# Mutational analysis of a minibinder against a LytTR-type domain

The target is an HTH LytTR-type domain-containing protein from Pedobacter.

Target sequence: MLSTQNSAQKLIISNSDYIHVVQFDEIVFCQSDGCYTHINLHNGQKHTLAKSLSKICTQLSSNQFIRISQTYLINKTFVNKIDRKKKNLYLLDRITVPFTISLKNLMELISDSIHPKINLTDADNG

Starting binder sequence: SPEQPLESFKDILKDLAELLERGEANKAQVEEYLRNLIKSIRRAEDPRVRREMIRLYREFLRKYRGYLRKFFPQ

The two are predicted to dock like this:
Amino acid sequence: MLSTQNSAQKLIISNSDYIHVVQFDEIVFCQSDGCYTHINLHNGQKHTLAKSLSKICTQLSSNQFIRISQTYLINKTFVNKIDRKKKNLYLLDRITVPFTISLKNLMELISDSIHPKINLTDADNG
Amino acid sequence: SPEQPLESFKDILKDLAELLERGEANKAQVEEYLRNLIKSIRRAEDPRVRREMIRLYREFLRKYRGYLRKFFPQ
């Protein structure tokens, strides 16, 4: 099977001063906080949007990201260990986030290969 | 232009409704949503927005009372 990678893996964040182009690989995790979602980048920057985490999940539409609770969406490429007793994930060896999905489901999602894009219309192999 | 917090609040209500209707919710998941909805109400600075959030939240609790009773007995 041959697959062509031609999608933008970017999130566009606009405010009054700037348009930020954020690559998916820069996003470590997103955190729901009331009506807002915090998008946490690898470089320590945080973007706060008046959008639900579900809307952010839809925009990030990639199995690179795992919704581990109502509160947290994480990028699995940054997971370095799982505490199965406390039910915590460690990101970048220093960020701890709790998960409420089952350990079995979490392990399956982490183990799944990352599919940056599948375009059914572009998958028409002539 | 900034998204209205009310639209985000409605999205969260819809997400919780779908979770309850699927029948696979656990108590911890539902509690996370409820805490987040209550936080949204507490942080609303515009009294009209806060009042509408409260109205929607109360209507949600009444409509989904049967589902919620399984986790929170009266």

All structures and outcomes are computed rather than measured, with each effect inferred by comparing predicted interfaces.

## 1. E3->D, P5->F, Y33->F

In the binder's first helix, E3 makes no lasting contact and P5 grazes target C35 and Y36. Y33, in the second helix, rests against target Q70.

The design ranks worse, so the start remains the parent sequence, the running best that is replaced only if outranked. F5 lies against target C35 and Y36, F33 still meets target Q70, and binder K39 leaves target G34. These modest shifts do not clearly explain the decline.

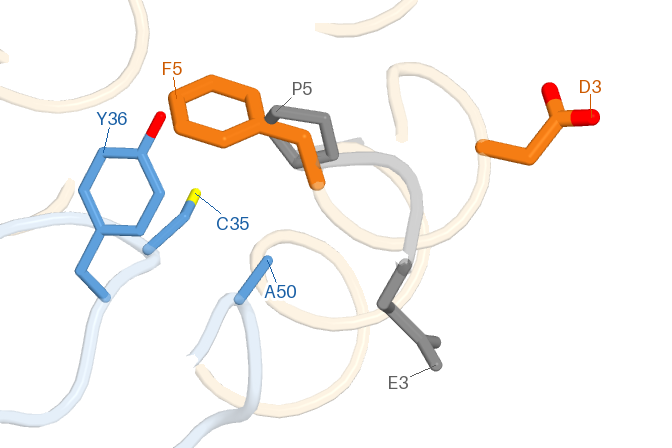
P5->F and E3->D with target C35, Y36 and A50; old side chains are gray, new ones orange and target residues blue. Dashes in these pictures mark polar contacts in a single prediction; the text follows the consensus of the predictions, so the two can differ.

## 2. I12->D, E32->L, N36->Q

Binder I12 skims target G34, C35 and S52. In helix 2, E32 hydrogen-bonds to target T71 and the Q70 backbone, and N36 to target S32 and the G34 backbone.

These mutations are predicted to weaken binding greatly. L32 touches target Q70 without hydrogen bonding, Q36 keeps the G34 bond but loses S32, and D12 makes only glancing contacts. Lost polar pairings and an unpartnered charge may both contribute.

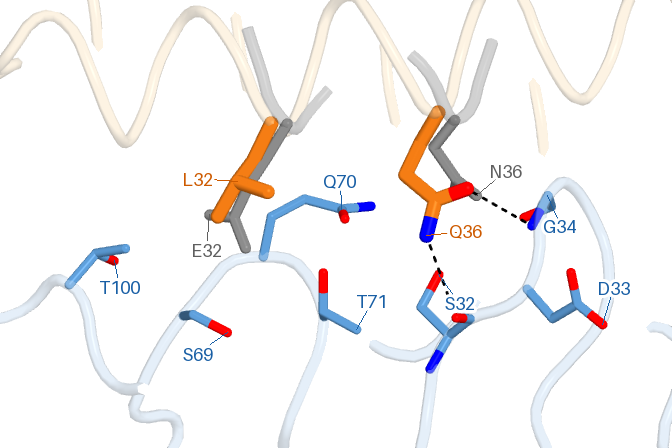
N36->Q and E32->L with target S32, G34, Q70 and T71.

## 3. P5->D, E32->H, R43->Q

Binder P5 brushes target C35 and Y36, E32 bonds to target Q70 and T71, and R43 in helix 2 forms a salt bridge with target D33.

The design comes out behind in the prediction. D5 gains a hydrogen bond to target Y36, and H32 keeps the Q70 backbone bond but not T71. Binder Y33 loses target Q70. Neutral Q43 hardly reaches target D33, and the missing salt bridge is one plausible cost.

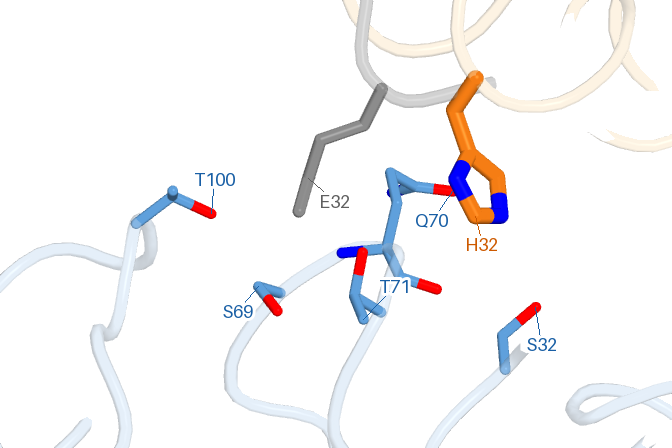
E32->H with target S69, Q70 and T71.

## 4. Y33->H, N36->Y

These binder residues sit a turn apart in helix 2, with Y33 against target Q70 and N36 hydrogen-bonded to target S32 and G34.

The calculation strongly disfavors the pair and gives no reliable placement of the binder. Tyrosine may be too bulky for the close approach to the target backbone that asparagine makes, although the two mutations cannot be separated.

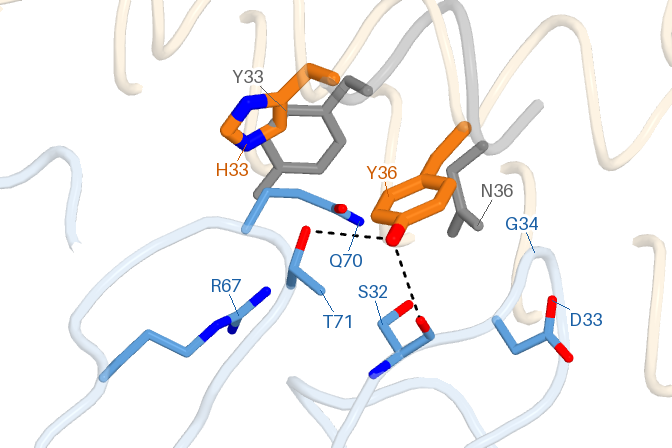
N36->Y and Y33->H with target S32, G34 and Q70.

## 5. D15->N, S40->H

Binder D15, in helix 1, hydrogen-bonds to target S54. S40, in helix 2, nestles against the target's G34–C35 loop and bonds to the C35 backbone.

This is a much poorer predicted binder, and its position on the target is uncertain. Histidine could crowd a site that accommodates serine, while removing the charge at 15 could weaken the bond to target S54.

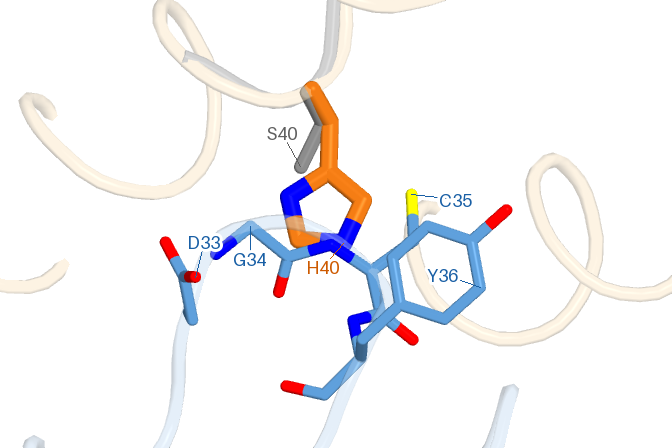
S40->H, overlaid on the parent pose, with target D33, G34, C35 and Y36.

## 6. S8->N, R43->E

Binder S8, in helix 1, contacts target C35 and K51 and hydrogen-bonds to the C35 and S52 backbones. R43 pairs with target D33.

The design ranks worse. N8 adds a bond to the target A50 backbone, but E43 places a negative charge beside target D33. Turning attraction into repulsion is a likely penalty, though N8 may share the responsibility.

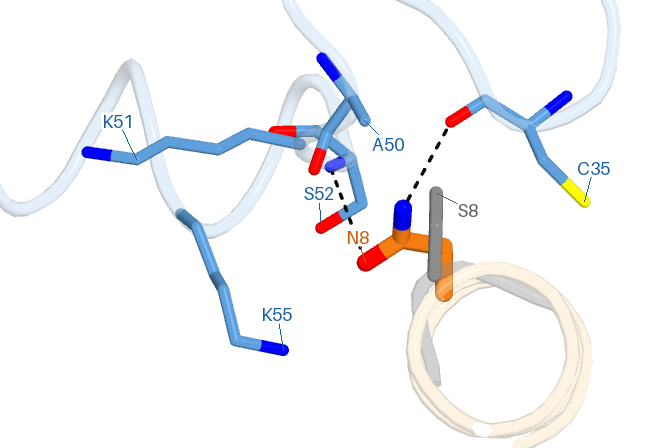
S8->N with target C35, A50, K51 and S52.

## 7. D15->L, E32->D

Both binder residues are acidic hydrogen-bonding partners, D15 for target S54 and E32 for target Q70 and T71.

The result falls far behind the parent sequence in the prediction. Both new side chains only skim their former partners. Leucine has no polar group to offer, and aspartate, one carbon shorter than glutamate, probably lacks the reach.

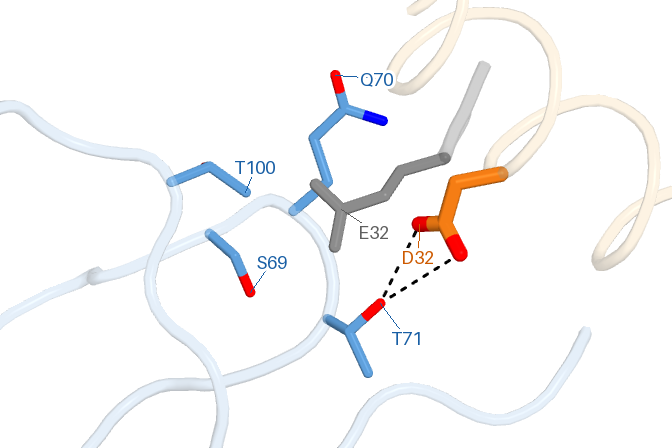
E32->D with target S69, Q70 and T71.

## 8. P5->L, S8->D, R43->Q

Binder P5 lightly touches target C35 and Y36, S8 sits against the target loops carrying C35 and S52, and R43 bridges to target D33.

Predicted binding weakens sharply, and no dependable arrangement of the complex emerges. A charge pressed against backbone carbonyls at position 8 may be costly, especially with the salt bridge at 43 removed.

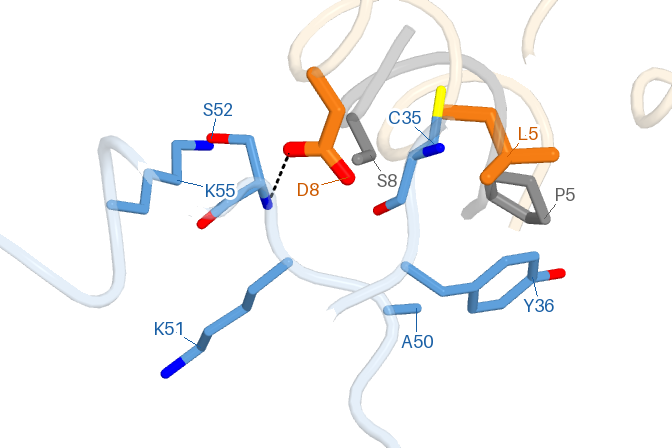
S8->D and P5->L with target C35, Y36, K51 and S52.

## 9. D15->E, N36->Q, S40->M

Binder D15 hydrogen-bonds to target S54, N36 to target S32 and G34, and S40 to the target C35 backbone. Each is replaced by a longer residue.

The calculation disfavors this design. E15 keeps target S54 and adds a salt bridge to R67. However, Q36 loses target S32, M40 loses the C35 bond, and binder S8 loses its hold on target K51 and S52. The longer side chains may disturb the close fit around the target's loops.

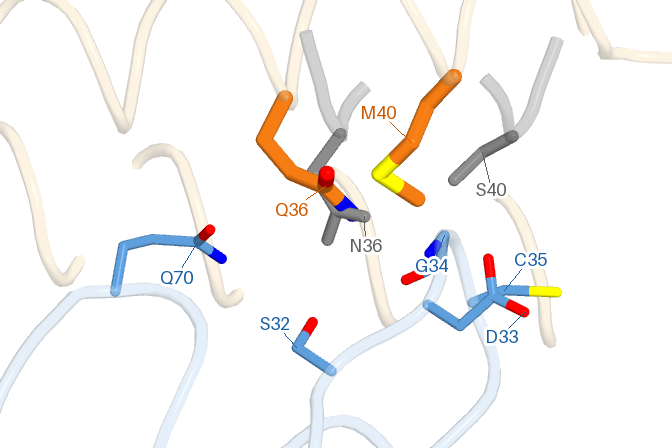
N36->Q and S40->M with target S32, G34, C35 and Q70.

## 10. D15->L, N26->R

Binder D15 bonds to target S54, whereas N26, in a binder loop, has no consistent partner.

The design ranks far worse. L15 lies against target S54 without a hydrogen bond, R26 stays unengaged, and binder N36 loses target S32. Since D15->L also appears in design 7, with a similar drop, losing this polar residue is the likelier cause.

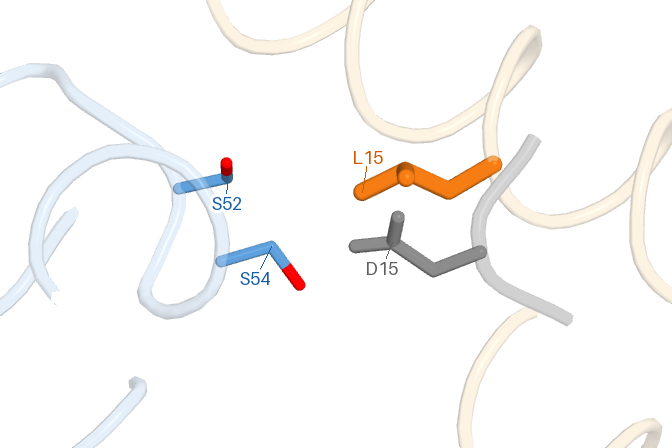
D15->L with target S52 and S54.

## 11. N36->M, K39->E

In helix 2, binder N36 bonds to target S32 and G34, and K39 lies along target D33 and G34, forming a salt bridge with D33.

Together the mutations yield a poorer predicted binder. M36 touches only target Q70, and E39 makes no lasting contact. Methionine cannot replace the amide's hydrogen bonds, and target D33 would be expected to repel glutamate.

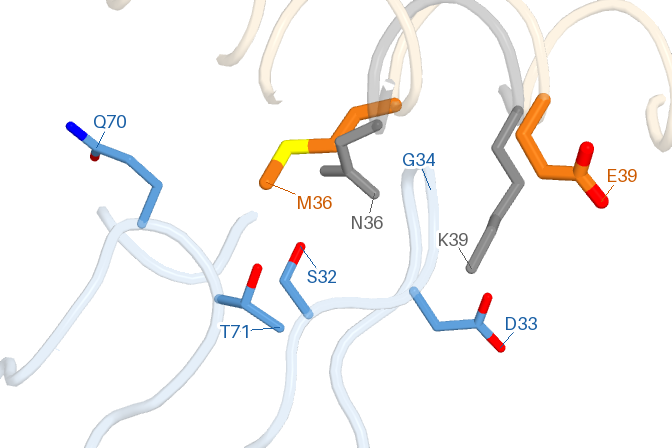
N36->M and K39->E with target S32, D33, G34 and Q70.

## 12. D11->I, Q29->T

Binder D11, in helix 1, forms a salt bridge with target K55. Q29, in helix 2, has no regular contact.

The ranking is essentially unchanged, and the parent sequence is retained. I11 and its neighbor I12 now lean on target S52, while T29 remains free. Either the salt bridge contributes little or the new packing makes up for it.

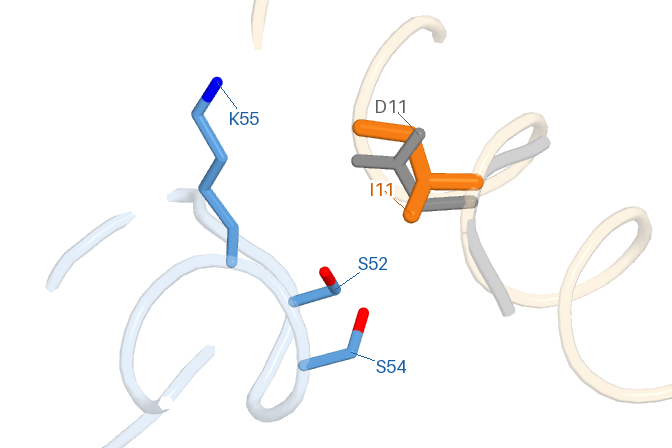
D11->I with target S52, S54 and K55.

## 13. E32->K, Y33->L

Binder E32 and Y33 both rest against target Q70, and E32 also hydrogen-bonds to that residue's backbone and to target T71.

This combination is predicted to weaken binding. K32 retains only the bond to target T71, and L33 scarcely reaches Q70. The loosened hold on target Q70 is a plausible reason, suggesting that a bond to T71 cannot stand in for it.

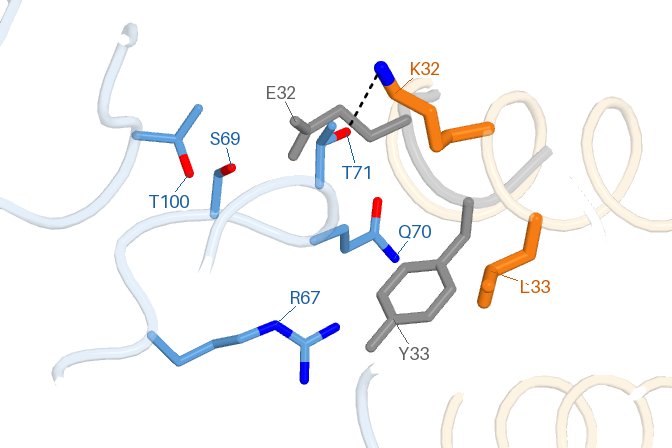
E32->K and Y33->L with target R67, Q70 and T71.

## 14. S8->N, E45->R

Binder S8 contacts target C35, K51 and S52. E45, in a loop after helix 2, does not engage the target.

The design comes out behind in the prediction. N8 again bonds to the backbones of target C35, A50 and S52, and R45 finds no partner. The contacts do not explain the loss, but with design 6 they suggest that extra hydrogen bonds here need not help.

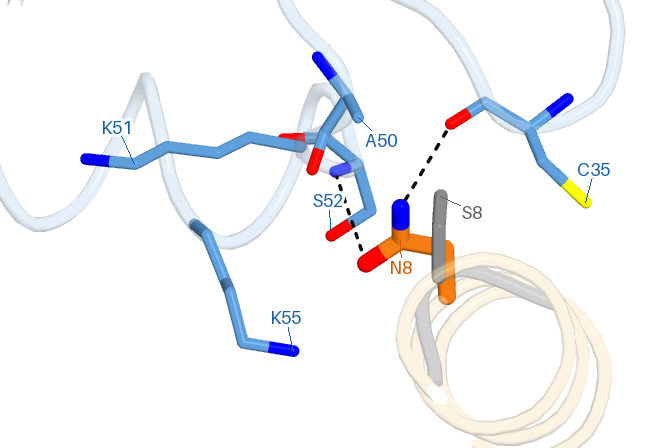
S8->N with target C35, A50, K51 and S52.

## 15. E3->Y, S8->V

Binder E3 is unengaged near the start of helix 1. S8 touches target C35 and K51 and bonds to the C35 and S52 backbones.

The design ranks better and becomes the parent sequence. V8 gives up the hydrogen bonds but fits against target C35, A50, K51 and S52, while binder Q4 gains a bond to the A50 backbone. Y3 makes no lasting contact, so valine is the likelier contributor, though it is not tested alone. A compact nonpolar group may fill this site without the cost of stripping water from a polar one.

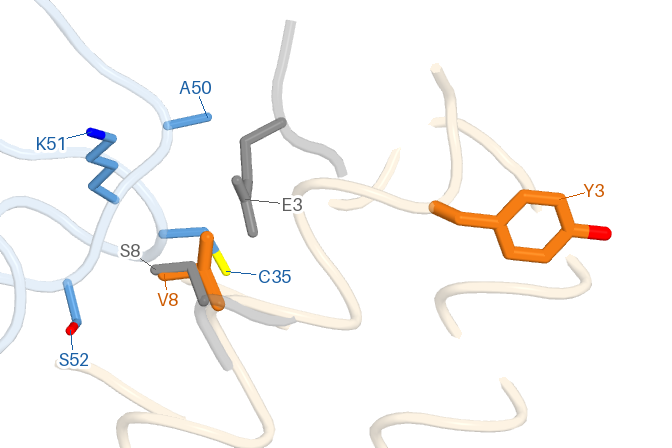
S8->V and E3->Y with target C35, A50, K51 and S52.

## 16. A28->E, E32->Q, E45->R

In the new parent sequence, A28 in helix 2 and E45 have no regular target contact. E32 lies against target Q70 and hydrogen-bonds to its backbone, S69 and T71.

The calculation favors this design, and all three mutations join Y3 and V8 in the parent sequence. E28 reaches target T100, and binder N26 bonds to the T100 backbone. Q32 keeps target Q70 but drops the S69 and T71 bonds, and R45 remains free. The gain may come from extending the interface to target T100, or from a neutral amide that preserves glutamate's reach.

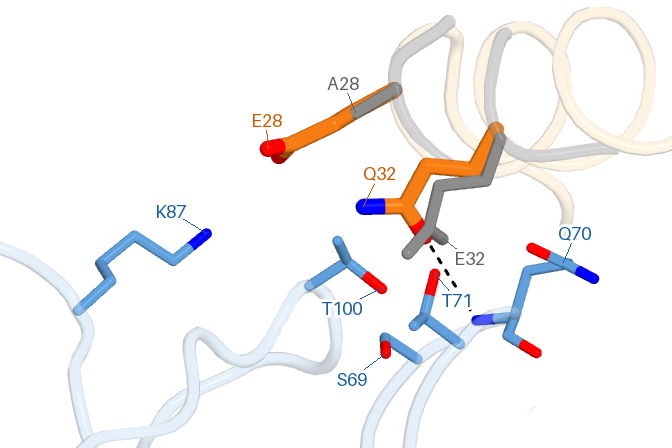
E32->Q and A28->E with target S69, Q70, T71 and T100.

## 17. I12->Q, Q29->E, S40->M

Binder I12 grazes target G34, C35 and S52, and Q29 grazes target Q70, T100 and I101. S40 sits against target G34 and bonds to the C35 backbone.

The outcome is a far poorer predicted binder. Q12 bonds to target Q70 and E29 meets T100, but M40 loses the C35 bond. Binder K39 also leaves target G34, and R43 loses its salt bridge to D33. Methionine may push helix 2 away from this loop, and a polar residue at 12 may add to the cost.

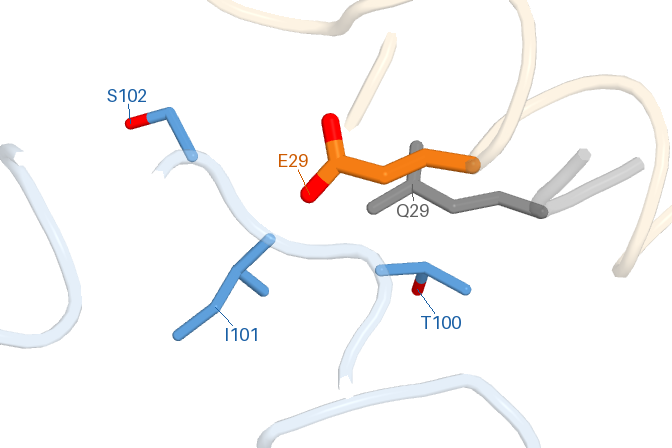
Q29->E with target T100, I101 and S102.

## 18. D15->H, N36->T, K39->Q

Binder D15 bonds to target S54, N36 bonds to the target G34 backbone and touches Q70, and K39 pairs with target D33.

The design ranks far worse, and the binder adopts a different pose. H15 now meets target A50, T36 shifts to C35 and Y36, and Q39 only brushes D33. Changing three polar contacts across both helices probably removes the anchors that set the original orientation.

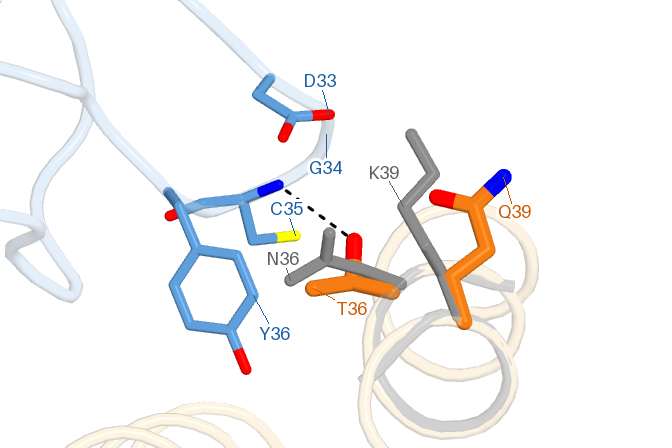
N36->T and K39->Q, with the old binder overlaid on the new pose, beside target D33, G34, C35 and Y36.

## Final design and target preferences

Design 16 is the best overall. It carries E3->Y, S8->V, A28->E, E32->Q and E45->R, ranks far better than the start, and has a confidently predicted interface.

Final binder sequence: SPYQPLEVFKDILKDLAELLERGEANKEQVEQYLRNLIKSIRRARDPRVRREMIRLYREFLRKYRGYLRKFFPQ

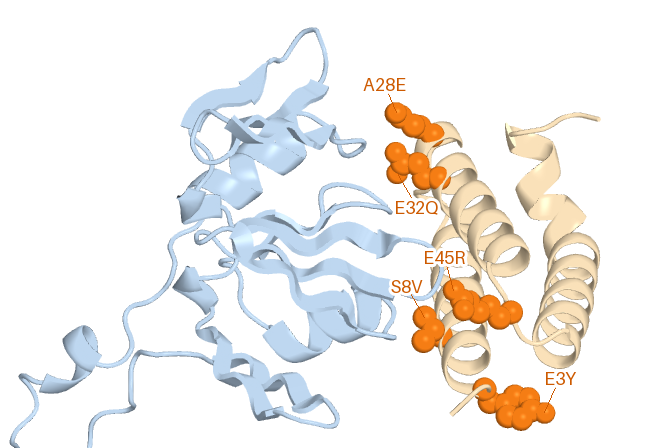
The final complex, with the target pale blue, the binder pale orange and side chains that differ from the start as orange spheres.

Because mutations are always tested in groups, preferences at single positions are inferences. In binder helix 1, the predictions favor a compact nonpolar valine at 8, set against target C35, A50, K51 and S52, and aspartate at 15 for target S54. Position 11 appears tolerant, accepting isoleucine in place of its salt bridge to target K55.

In helix 2, they favor asparagine at 36 and a small serine at 40, which hydrogen-bond to the backbone of the target's G34–C35 loop, with positive K39 and R43 facing target D33. Glutamine at 32 and tyrosine at 33 hold target Q70, while binder N26 and E28 extend the interface to target T100. Y3 and R45 have no evident interface role.

The calculation disfavors designs with larger residues at binder positions 36 or 40, neutral or acidic residues at 39 or 43, asparagine or aspartate at 8, polar residues at 12, or any tested replacement for D15. A close fit to the target's loops appears to matter more than adding hydrogen bonds.